User: What is the target, and where is its site?

Model: It is FliS, a flagellar secretion chaperone from Thermoanaerobacteraceae. The site combines a largely hydrophobic helical surface with nearby acidic residues and a proline-rich loop.

User: The target sequence is: MAKKDNLHDQYLQTAVATAPPGRLLLMLYDGVIGFLSRAVDALESRNYEEANRFIVRAQEIVSELISTLDMEYEIAQALHKLYDYFNRRLIEANVKKDSTPIHEVQGYLRELREIWAKAVVTVGAGAAPPPHAAGMEV

The starting antibody Fv is: VH: EVQLQQSGPELVKPGASVKMSCKASGYFFLFYNMHWNKQSHGKSLEWIGYILPLLLITGYNHKFKGKATLTVDKSSSTAYMDVRTLTSEDSAVYYCGRSGKKEIDYWGQGTTLTVSS VL: DVLMTQTPLSLPVSLGDQASISCRSSQTLLDSNGNNGLEWYLQKPGQSPKLLIYKASNLASGVPDRFSGSGSGTDFTLKISRVEAEDLGVYYCFQSLHSPRTFGGGTKLEIK

Folding the sequences together gives this model.
């Protein structure tokens, strides 16, 4: 499990560094969703140290999404509030060792991910999608 | 290339409703506000309101609340405006326009609405 | 509602002249970030409006540098250093800070 997680993380880091901006956004969403799934599995196994690690990794990616928002875009305020809500719910899940808030956040992330995916197909992955800044870097 | 293609001219009777469209292409439709503006013949423009397609957030000019309704079809990247209970005062050219950062940087070609008995 | 007052209403010019159009708002358009929510549009006959200036002074993409915008707060000016035939039409200022967003009454730039 730890070795598999390390290989996944290395692949994700390499793919992020080389991805066009539209694909980069989708990869960050997939990373958050993936870490939250592992956090749920860890909670079911009562492995609270692993659950904490995966929840914190997910929050780091959500914080990356927040940090790349261009607040000059009108939509950025709404997205910032939504991402802040995700982090608050993930903190609650980690403190209470409760997967219910994780499932809620994953639900929103999956819906947004599908919306982004359709937009990237329609417009092309080479464009930097507002309100996230072009050239997002990890 | 950003394009906003509006539906064709409308000739309608008083008391009816009309629904006009604005089809967007060349950008991330869901992440930009779509505005609607009215221009009566020989007059300035009036801002009607906006819709943000991602979250279906709307904002209306109080003068048009209850008169105009803004909607979108996410799958076709199309914004709609429904104008109800038409009178001759509603005769105008109606423009859609998008914004990302407040300024309306791309405009549709306009839809002419004529309300006549 | 924020009242936007443009002067003059009609501005006859000869080609090559400098033109100056004033826009005054009934409330400040300066936001908490130090930006003015003030745009200028040109509507040529039979066309939709086209963005010229945003944030009071920034030229939109593709707009010639003979256009300039200035002012802050409640008083704004659009200048054209050398009027060309394609500049003719109606100029509107627009405030995007306050709801409802409001247009000025327009200034028609026309040949003498």
């Amino acid at each position: 499990m730890a070795k598999k997680d390390n290989l996944h993380d290395q692949y994700l880091q390499t793919a992020v560094a080389t991805a066009p901006p539209g694909r980069l956004l989708l990869m960050l969403y997939d990373g958050v969703i993936g870490f939250l799934s592992r956090a749920v599995d860890a909670l079911e196994s009562r492995n609270y140290e692993e659950a904490n690690r995966f929840i914190v990794r997910a929050q780091e990616i959500v914080s990356e999404l927040i940090s790349t928002l261009d607040m000059e875009y009108e939509i950025a305020q709404a997205l910032h509030k939504l991402y802040d809500y995700f982090n608050r719910r993930l903190i609650e899940a980690n403190v209470k060792k409760d997967s219910t808030p994780i499932h809620e956040v994953q639900g929103y992330l999956r819906e947004l991910r599908e919306i982004w995916a359709k937009a990237v197909v329609t417009v092309g992955a080479g464009a930097a999608p507002p309100p996230h800044a072009a050239g997002m870097e990890v | 290339e950003v394009q906003l293609q509006q539906s064709g001219p409308e000739l309608v009777k008083p008391g009816a409703s009309v629904k006009m469209s604005c089809k967007a292409s060349g950008y991330f439709f869901l992440f930009y506000n779509m505005h609607w503006n009215k221009q009566s013949h020989g007059k300035s423009l009036e801002w009607i309101g906006y819709i943000l397609p991602l979250l279906l957030i709307t904002g209306y000019n109080h003068k048009f609340k209850g008169k105009a309704t803004l909607t979108v079809d996410k799958s076709s990247s199309t914004a709609y405006m429904d104008v109800r209970t038409l009178t001759s005062e509603d005769s105008a050219v109606y423009y859609c326009g998008r914004s990302g950062k407040k300024e309306i940087d791309y405009w549709g070609q306009g839809t002419t609405l004529t309300v006549s008995s | 509602d924020v009242l936007m007052t443009q002067t003059p209403l009609s501005l006859p010019v000869s080609l090559g002249d400098q033109a100056s159009i004033s826009c005054r708002s009934s409330q400040t358009l300066l936001d908490s970030n130090g930006n003015n929510g003030l745009e200028w549009y040109l509507q040529k006959p039979g066309q939709s409006p086209k963005l010229l200036i945003y944030k009071a002074s920034n030229l939109a993409s593709g707009v010639p540098d003979r256009f300039s915008g200035s002012g802050s707060g409640t008083d704004f000016t659009l200048k054209i250093s050398r009027v060309e035939a394609e500049d003719l039409g109606v100029y509107y200022c627009f405030q995007s800070l306050h709801s409802p967003r409001t247009f000025g009454g327009g200034t028609k730039l026309e040949i003498k």

How should I read the results?

Model: Every structure and effect here is computed, not measured. Numbering is sequential along each chain. Antibody residues are marked heavy-chain or light-chain, and unmarked ones are the target's. Each step is compared with the reference, the best design so far.

User: What happens with heavy-chain asparagine 33 to arginine and light-chain lysine 55 to glutamate?

Model: The asparagine hydrogen-bonds to Glu74, and the lysine forms a salt bridge with Glu72. The variant is predicted to bind far worse, with no reliable pose. Arginine may be too long, and glutamate may repel Glu72.

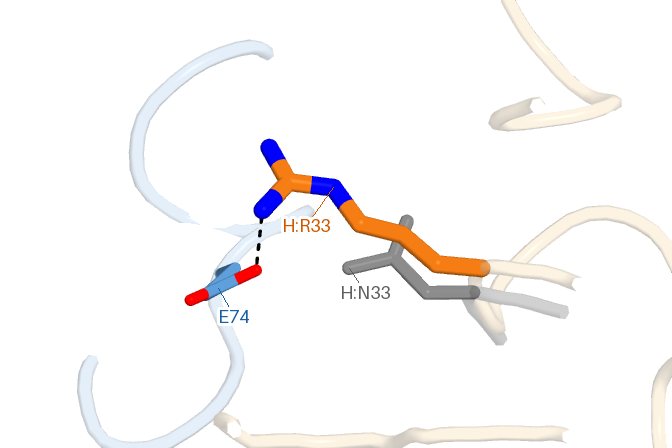
Heavy-chain asparagine 33 to arginine near Glu74, with the old side chain gray, the new orange and the target blue. The close-ups each come from a single predicted structure, whose polar contacts are dashed; a bond that most other predictions lack is treated as absent in the text.

User: And heavy-chain leucine 54 to methionine with serine 99 to isoleucine?

Model: The leucine rests against Ile75 and Ile115, while the serine hydrogen-bonds to Glu74. Predicted binding is far worse, and the model cannot settle on a complex. Losing the serine's hydroxyl could contribute.

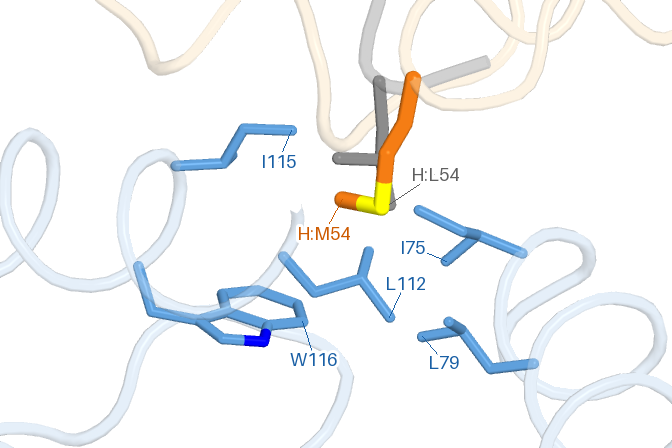
Heavy-chain leucine 54 to methionine near Ile75, Leu112 and Ile115.

User: What about heavy-chain tyrosine 32 to phenylalanine and glycine 100 to phenylalanine?

Model: The tyrosine lies against Pro130, and the glycine makes a backbone-to-backbone hydrogen bond with Glu74. This pair is predicted to bind better and becomes the reference. Heavy-chain Phe32 only grazes Ala128, but heavy-chain Phe100 keeps the bond and meets Tyr73, while heavy-chain Leu54 gains Leu112. The added packing may explain the gain.

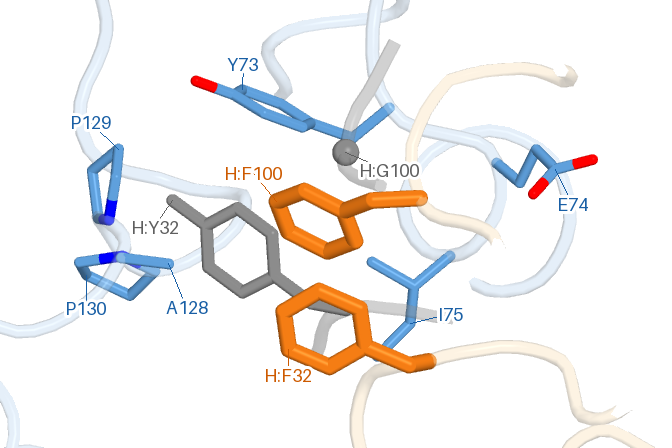
Heavy-chain glycine 100 and tyrosine 32, each to phenylalanine, near Tyr73, Glu74 and Pro130.

User: How does heavy-chain leucine 55 to phenylalanine fare with serine 99 to valine?

Model: This leucine touches Ala78 and Leu82, and the serine bonds to Glu74. The design is predicted to bind far worse and has no dependable placement. The ring may crowd the helix, and valine cannot replace the hydroxyl.

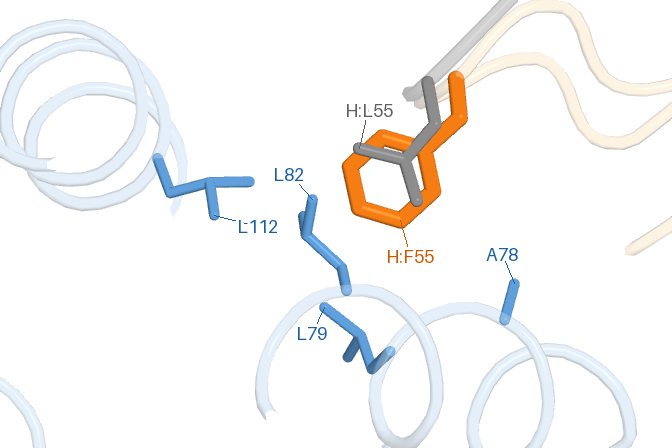
Heavy-chain leucine 55 to phenylalanine near Ala78, Leu79 and Leu82.

User: Suppose we take heavy-chain leucine 30 to asparagine and phenylalanine 31 to methionine.

Model: The leucine contacts Ile115, and the phenylalanine nestles among Ile75, Ile115, Trp116 and Ala119. Binding is expected to be far worse, with the pose unresolved. Adding polarity and removing a ring probably suits this greasy patch poorly.

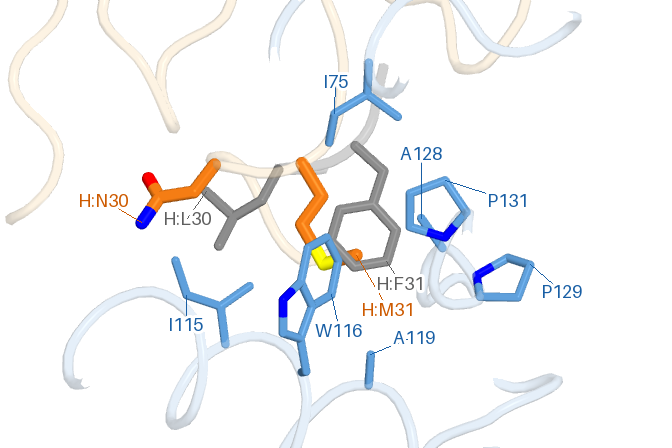
Heavy-chain phenylalanine 31 to methionine and leucine 30 to asparagine near Ile75, Ile115 and Trp116.

User: What of heavy-chain leucine 54 to isoleucine and isoleucine 57 to valine?

Model: The leucine meets Ile75, Leu112 and Ile115, while the old isoleucine just brushes Ala78. The result is predicted to bind better, so both swaps carry forward. Heavy-chain Ile54 keeps those neighbours and adds Trp116, while heavy-chain Val57 makes no lasting contact. Isoleucine's branching may fit the hollow more closely, though neither swap is tested alone.

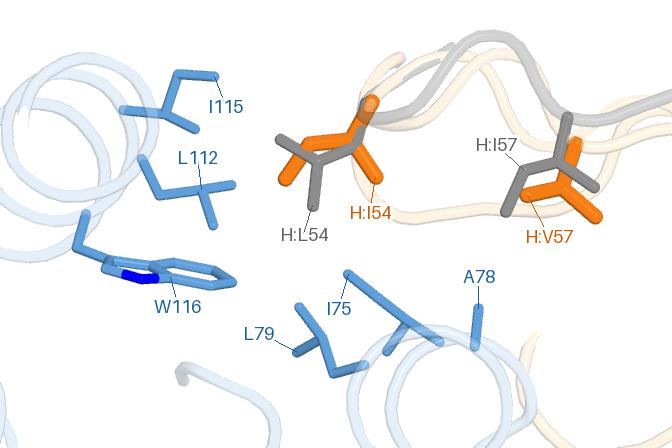
Heavy-chain leucine 54 to isoleucine and isoleucine 57 to valine near Ile75, Ala78 and Trp116.

User: And heavy-chain leucine 55 to tyrosine with light-chain arginine 101 to tyrosine?

Model: The leucine sits on Ala78 and Leu82, and the arginine forms a salt bridge with Glu74. This variant is predicted to bind far worse, without a trustworthy pose. Extra bulk against the helix and the lost charge are both plausible causes.

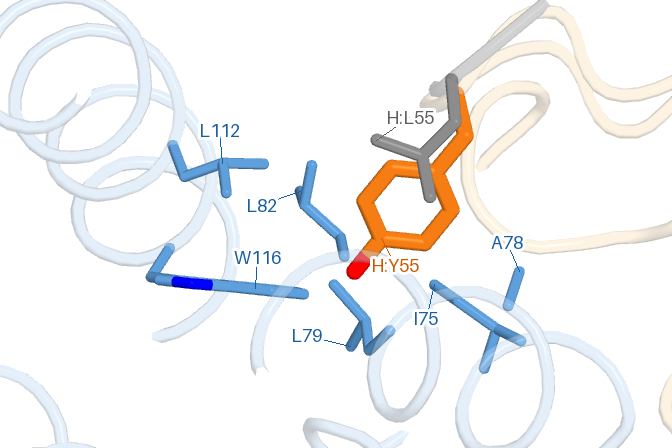
Heavy-chain leucine 55 to tyrosine, laid onto the earlier design's pose, near Ala78 and Leu82.

User: What follows from heavy-chain leucine 30 to phenylalanine and serine 99 to glutamate?

Model: Their partners are Ile115 and Glu74, respectively. The prediction is far worse binding, with no clear arrangement. Glutamate would trade a hydrogen bond for likely repulsion, and the ring's share is unknown.

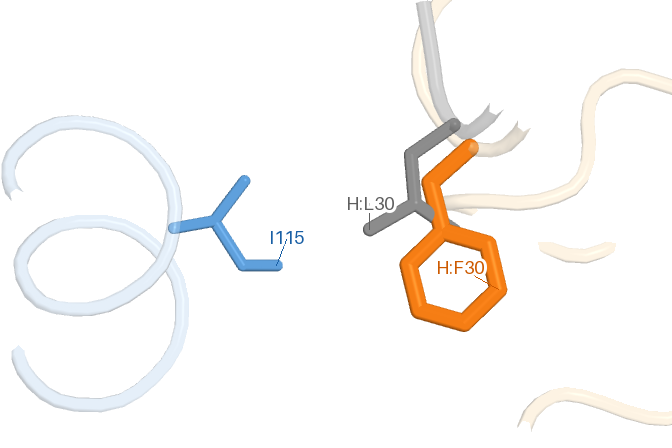
Heavy-chain leucine 30 to phenylalanine, laid onto the earlier design's pose, beside Ile115.

User: How about heavy-chain phenylalanine 100 to alanine and lysine 102 to glycine?

Model: In the reference, the phenylalanine touches Tyr73 and Ile75 and shares a backbone bond with Glu74, which the lysine scarcely reaches. The new design is predicted to bind better and takes over as the reference. Heavy-chain Ala100 retains Tyr73 and the bond, so the ring appears dispensable. Heavy-chain Gly102 adds a backbone hydrogen bond to Glu74, perhaps because glycine lets the loop bend closer.

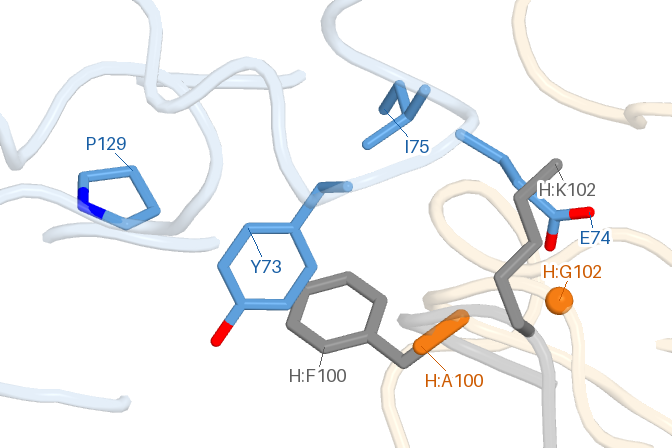
Heavy-chain phenylalanine 100 to alanine and lysine 102 to glycine near Tyr73 and Glu74.

User: What about heavy-chain phenylalanine 31 to methionine with alanine 100 to serine?

Model: The ring contacts Ile75, Ile115, Trp116 and Ala119, while the alanine engages Tyr73 and the Glu74 backbone. Together the swaps are predicted to bind worse. Serine preserves alanine's contacts, but methionine gives up Ile115 and Ala119 while reaching Val138, and heavy-chain Leu55 loses its contact with Leu79. Looser helix packing is the likely cost.

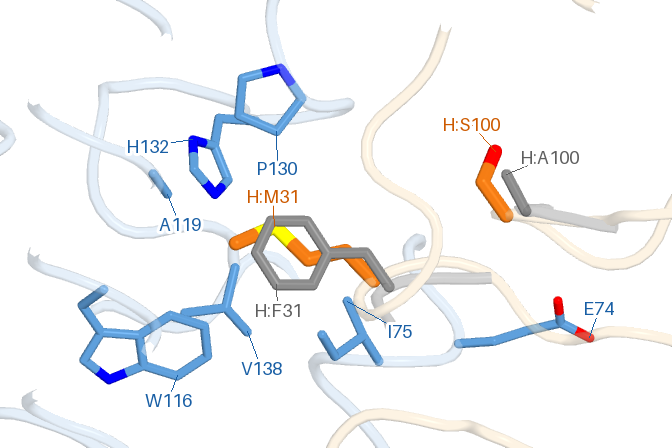
Heavy-chain phenylalanine 31 to methionine and alanine 100 to serine near Glu74, Trp116 and Val138.

User: And heavy-chain phenylalanine 31 to lysine with leucine 55 to tyrosine?

Model: The phenylalanine occupies that same patch, and the leucine covers Ala78, Leu79 and Leu82. Modelled binding is far worse, and no convincing complex emerges. Burying a charge is probably costly, and tyrosine may be too large.

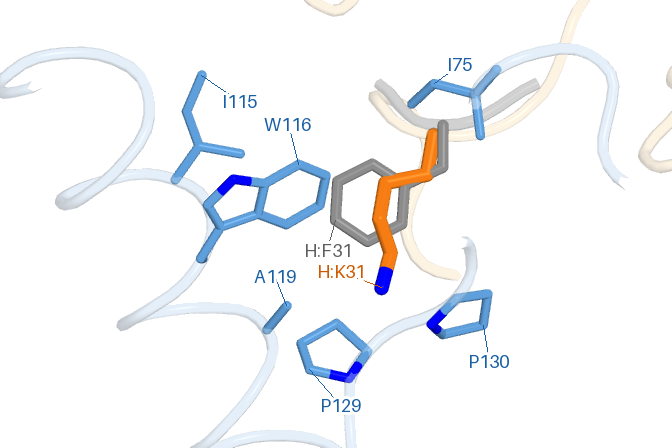
Heavy-chain phenylalanine 31 to lysine near Ile75, Ile115 and Trp116.

User: What do heavy-chain phenylalanine 31 to glutamate and leucine 52 to arginine do?

Model: Both original side chains touch Ile75. The variant is predicted to bind far worse, its position left uncertain. Both swaps bring charge to a nonpolar surface, which likely cannot repay the cost of shedding water.

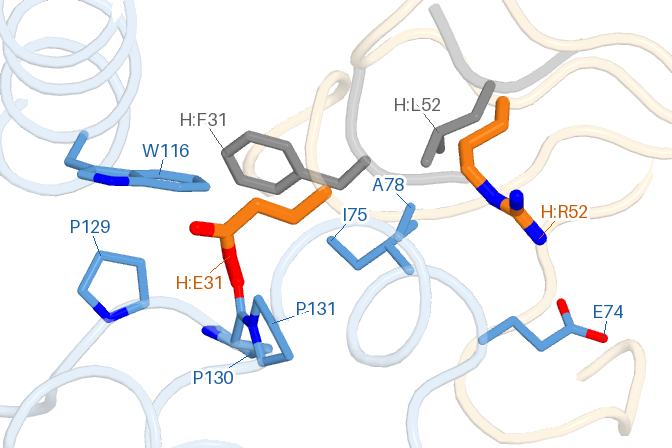
Heavy-chain phenylalanine 31 to glutamate and leucine 52 to arginine near Glu74, Ile75 and Trp116.

User: How does heavy-chain phenylalanine 31 to tyrosine go with light-chain arginine 101 to alanine?

Model: The ring lies in its hydrophobic patch, and the arginine pairs with Glu74. Worse binding is predicted. Tyrosine keeps Ile75 and Trp116 but exchanges Ile115 and Ala119 for Pro129 and Pro130, while alanine makes no consistent contact. Either the altered packing or the missing salt bridge could be responsible.

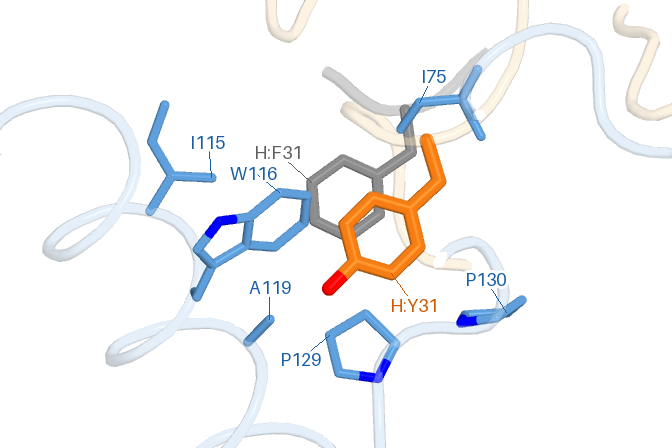
Heavy-chain phenylalanine 31 to tyrosine near Trp116, Pro129 and Pro130.

User: And heavy-chain leucine 55 to methionine with serine 99 to alanine?

Model: The leucine spans Ala78, Leu79 and Leu82, and the serine bonds to Glu74. This pair is predicted to bind far worse and yields no firm pose. Even small alanine lacks the hydroxyl, suggesting that the bond matters, though methionine may also fit poorly.

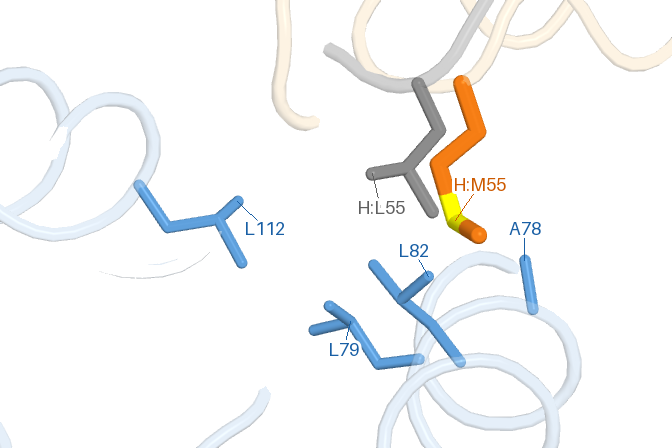
Heavy-chain leucine 55 to methionine near Ala78, Leu79 and Leu82.

User: What about heavy-chain phenylalanine 31 to isoleucine and lysine 101 to histidine?

Model: The phenylalanine fills its usual patch, while the lysine bridges to Glu72 and leans on Tyr73. Predicted binding comes out far worse. Isoleucine keeps Ile75 and Trp116 and meets Pro130, but loses Ile115 and Ala119. Histidine touches Glu72 and Tyr73 without a salt bridge. Heavy-chain Phe28 moves from Thr122 and Val123 to Ile115 and Lys118, and heavy-chain Leu55 loses Leu79, suggesting a wider disturbance.

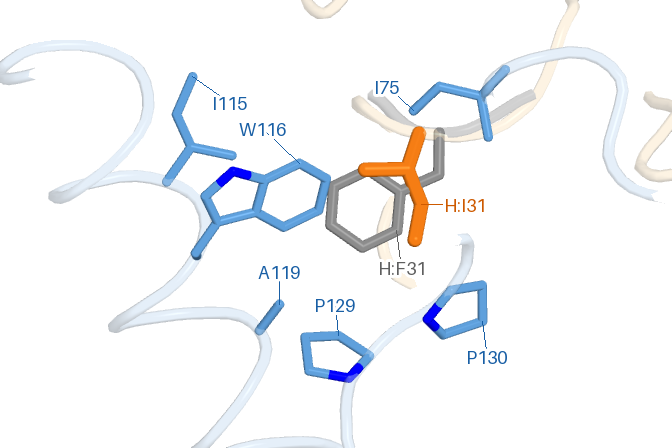
Heavy-chain phenylalanine 31 to isoleucine near Ile75, Trp116 and Pro130.

User: And heavy-chain phenylalanine 28 to methionine with glycine 102 to valine?

Model: This phenylalanine rests on Ala119, Thr122 and Val123, and the glycine's backbone bonds to Glu74. The design is predicted to bind far worse. Methionine keeps the same neighbours, while valine loses the bond and only skims Glu74. Branched valine may constrain the loop, but the contacts hardly explain so large a drop.

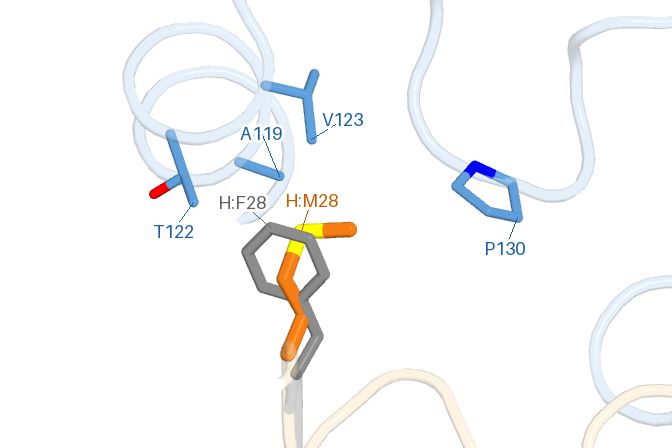
Heavy-chain phenylalanine 28 to methionine near Ala119, Thr122 and Val123.

User: Which design is best overall?

Model: It is the reference from the ninth step: VH: EVQLQQSGPELVKPGASVKMSCKASGYFFLFFNMHWNKQSHGKSLEWIGYILPILLVTGYNHKFKGKATLTVDKSSSTAYMDVRTLTSEDSAVYYCGRSAKGEIDYWGQGTTLTVSS VL: DVLMTQTPLSLPVSLGDQASISCRSSQTLLDSNGNNGLEWYLQKPGQSPKLLIYKASNLASGVPDRFSGSGSGTDFTLKISRVEAEDLGVYYCFQSLHSPRTFGGGTKLEIK

It has a confidently modelled interface and is predicted to bind far better than the start. Its net swaps, all heavy-chain, are tyrosine 32 to phenylalanine, leucine 54 to isoleucine, isoleucine 57 to valine, glycine 100 to alanine and lysine 102 to glycine.

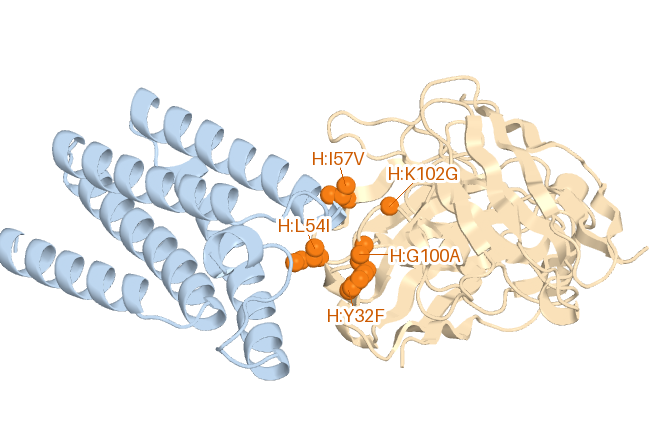
The final complex, with the target pale blue, the binder pale orange and changed side chains as orange spheres.

User: So what does this target want?

Model: The predictions favor hydrophobic side chains on the helices: heavy-chain Phe31 and Ile54 around Ile75, Ile115 and Trp116, heavy-chain Leu30 and Leu52 alongside, heavy-chain Leu55 over Ala78, Leu79 and Leu82, and heavy-chain Phe28 toward Val123.

At Glu74 they favor hydrogen bonds from heavy-chain Asn33 and Ser99 and the backbones of small heavy-chain Ala100 and Gly102, plus a salt bridge from light-chain Arg101. Heavy-chain Lys101 supplies the positive charge for Glu72.

Since every step pairs swaps, individual effects remain inferences. Still, the predictions argue against charges on the hydrophobic patch, acids facing the glutamates, rings at heavy-chain position 55, and replacing heavy-chain Phe31 or Ser99.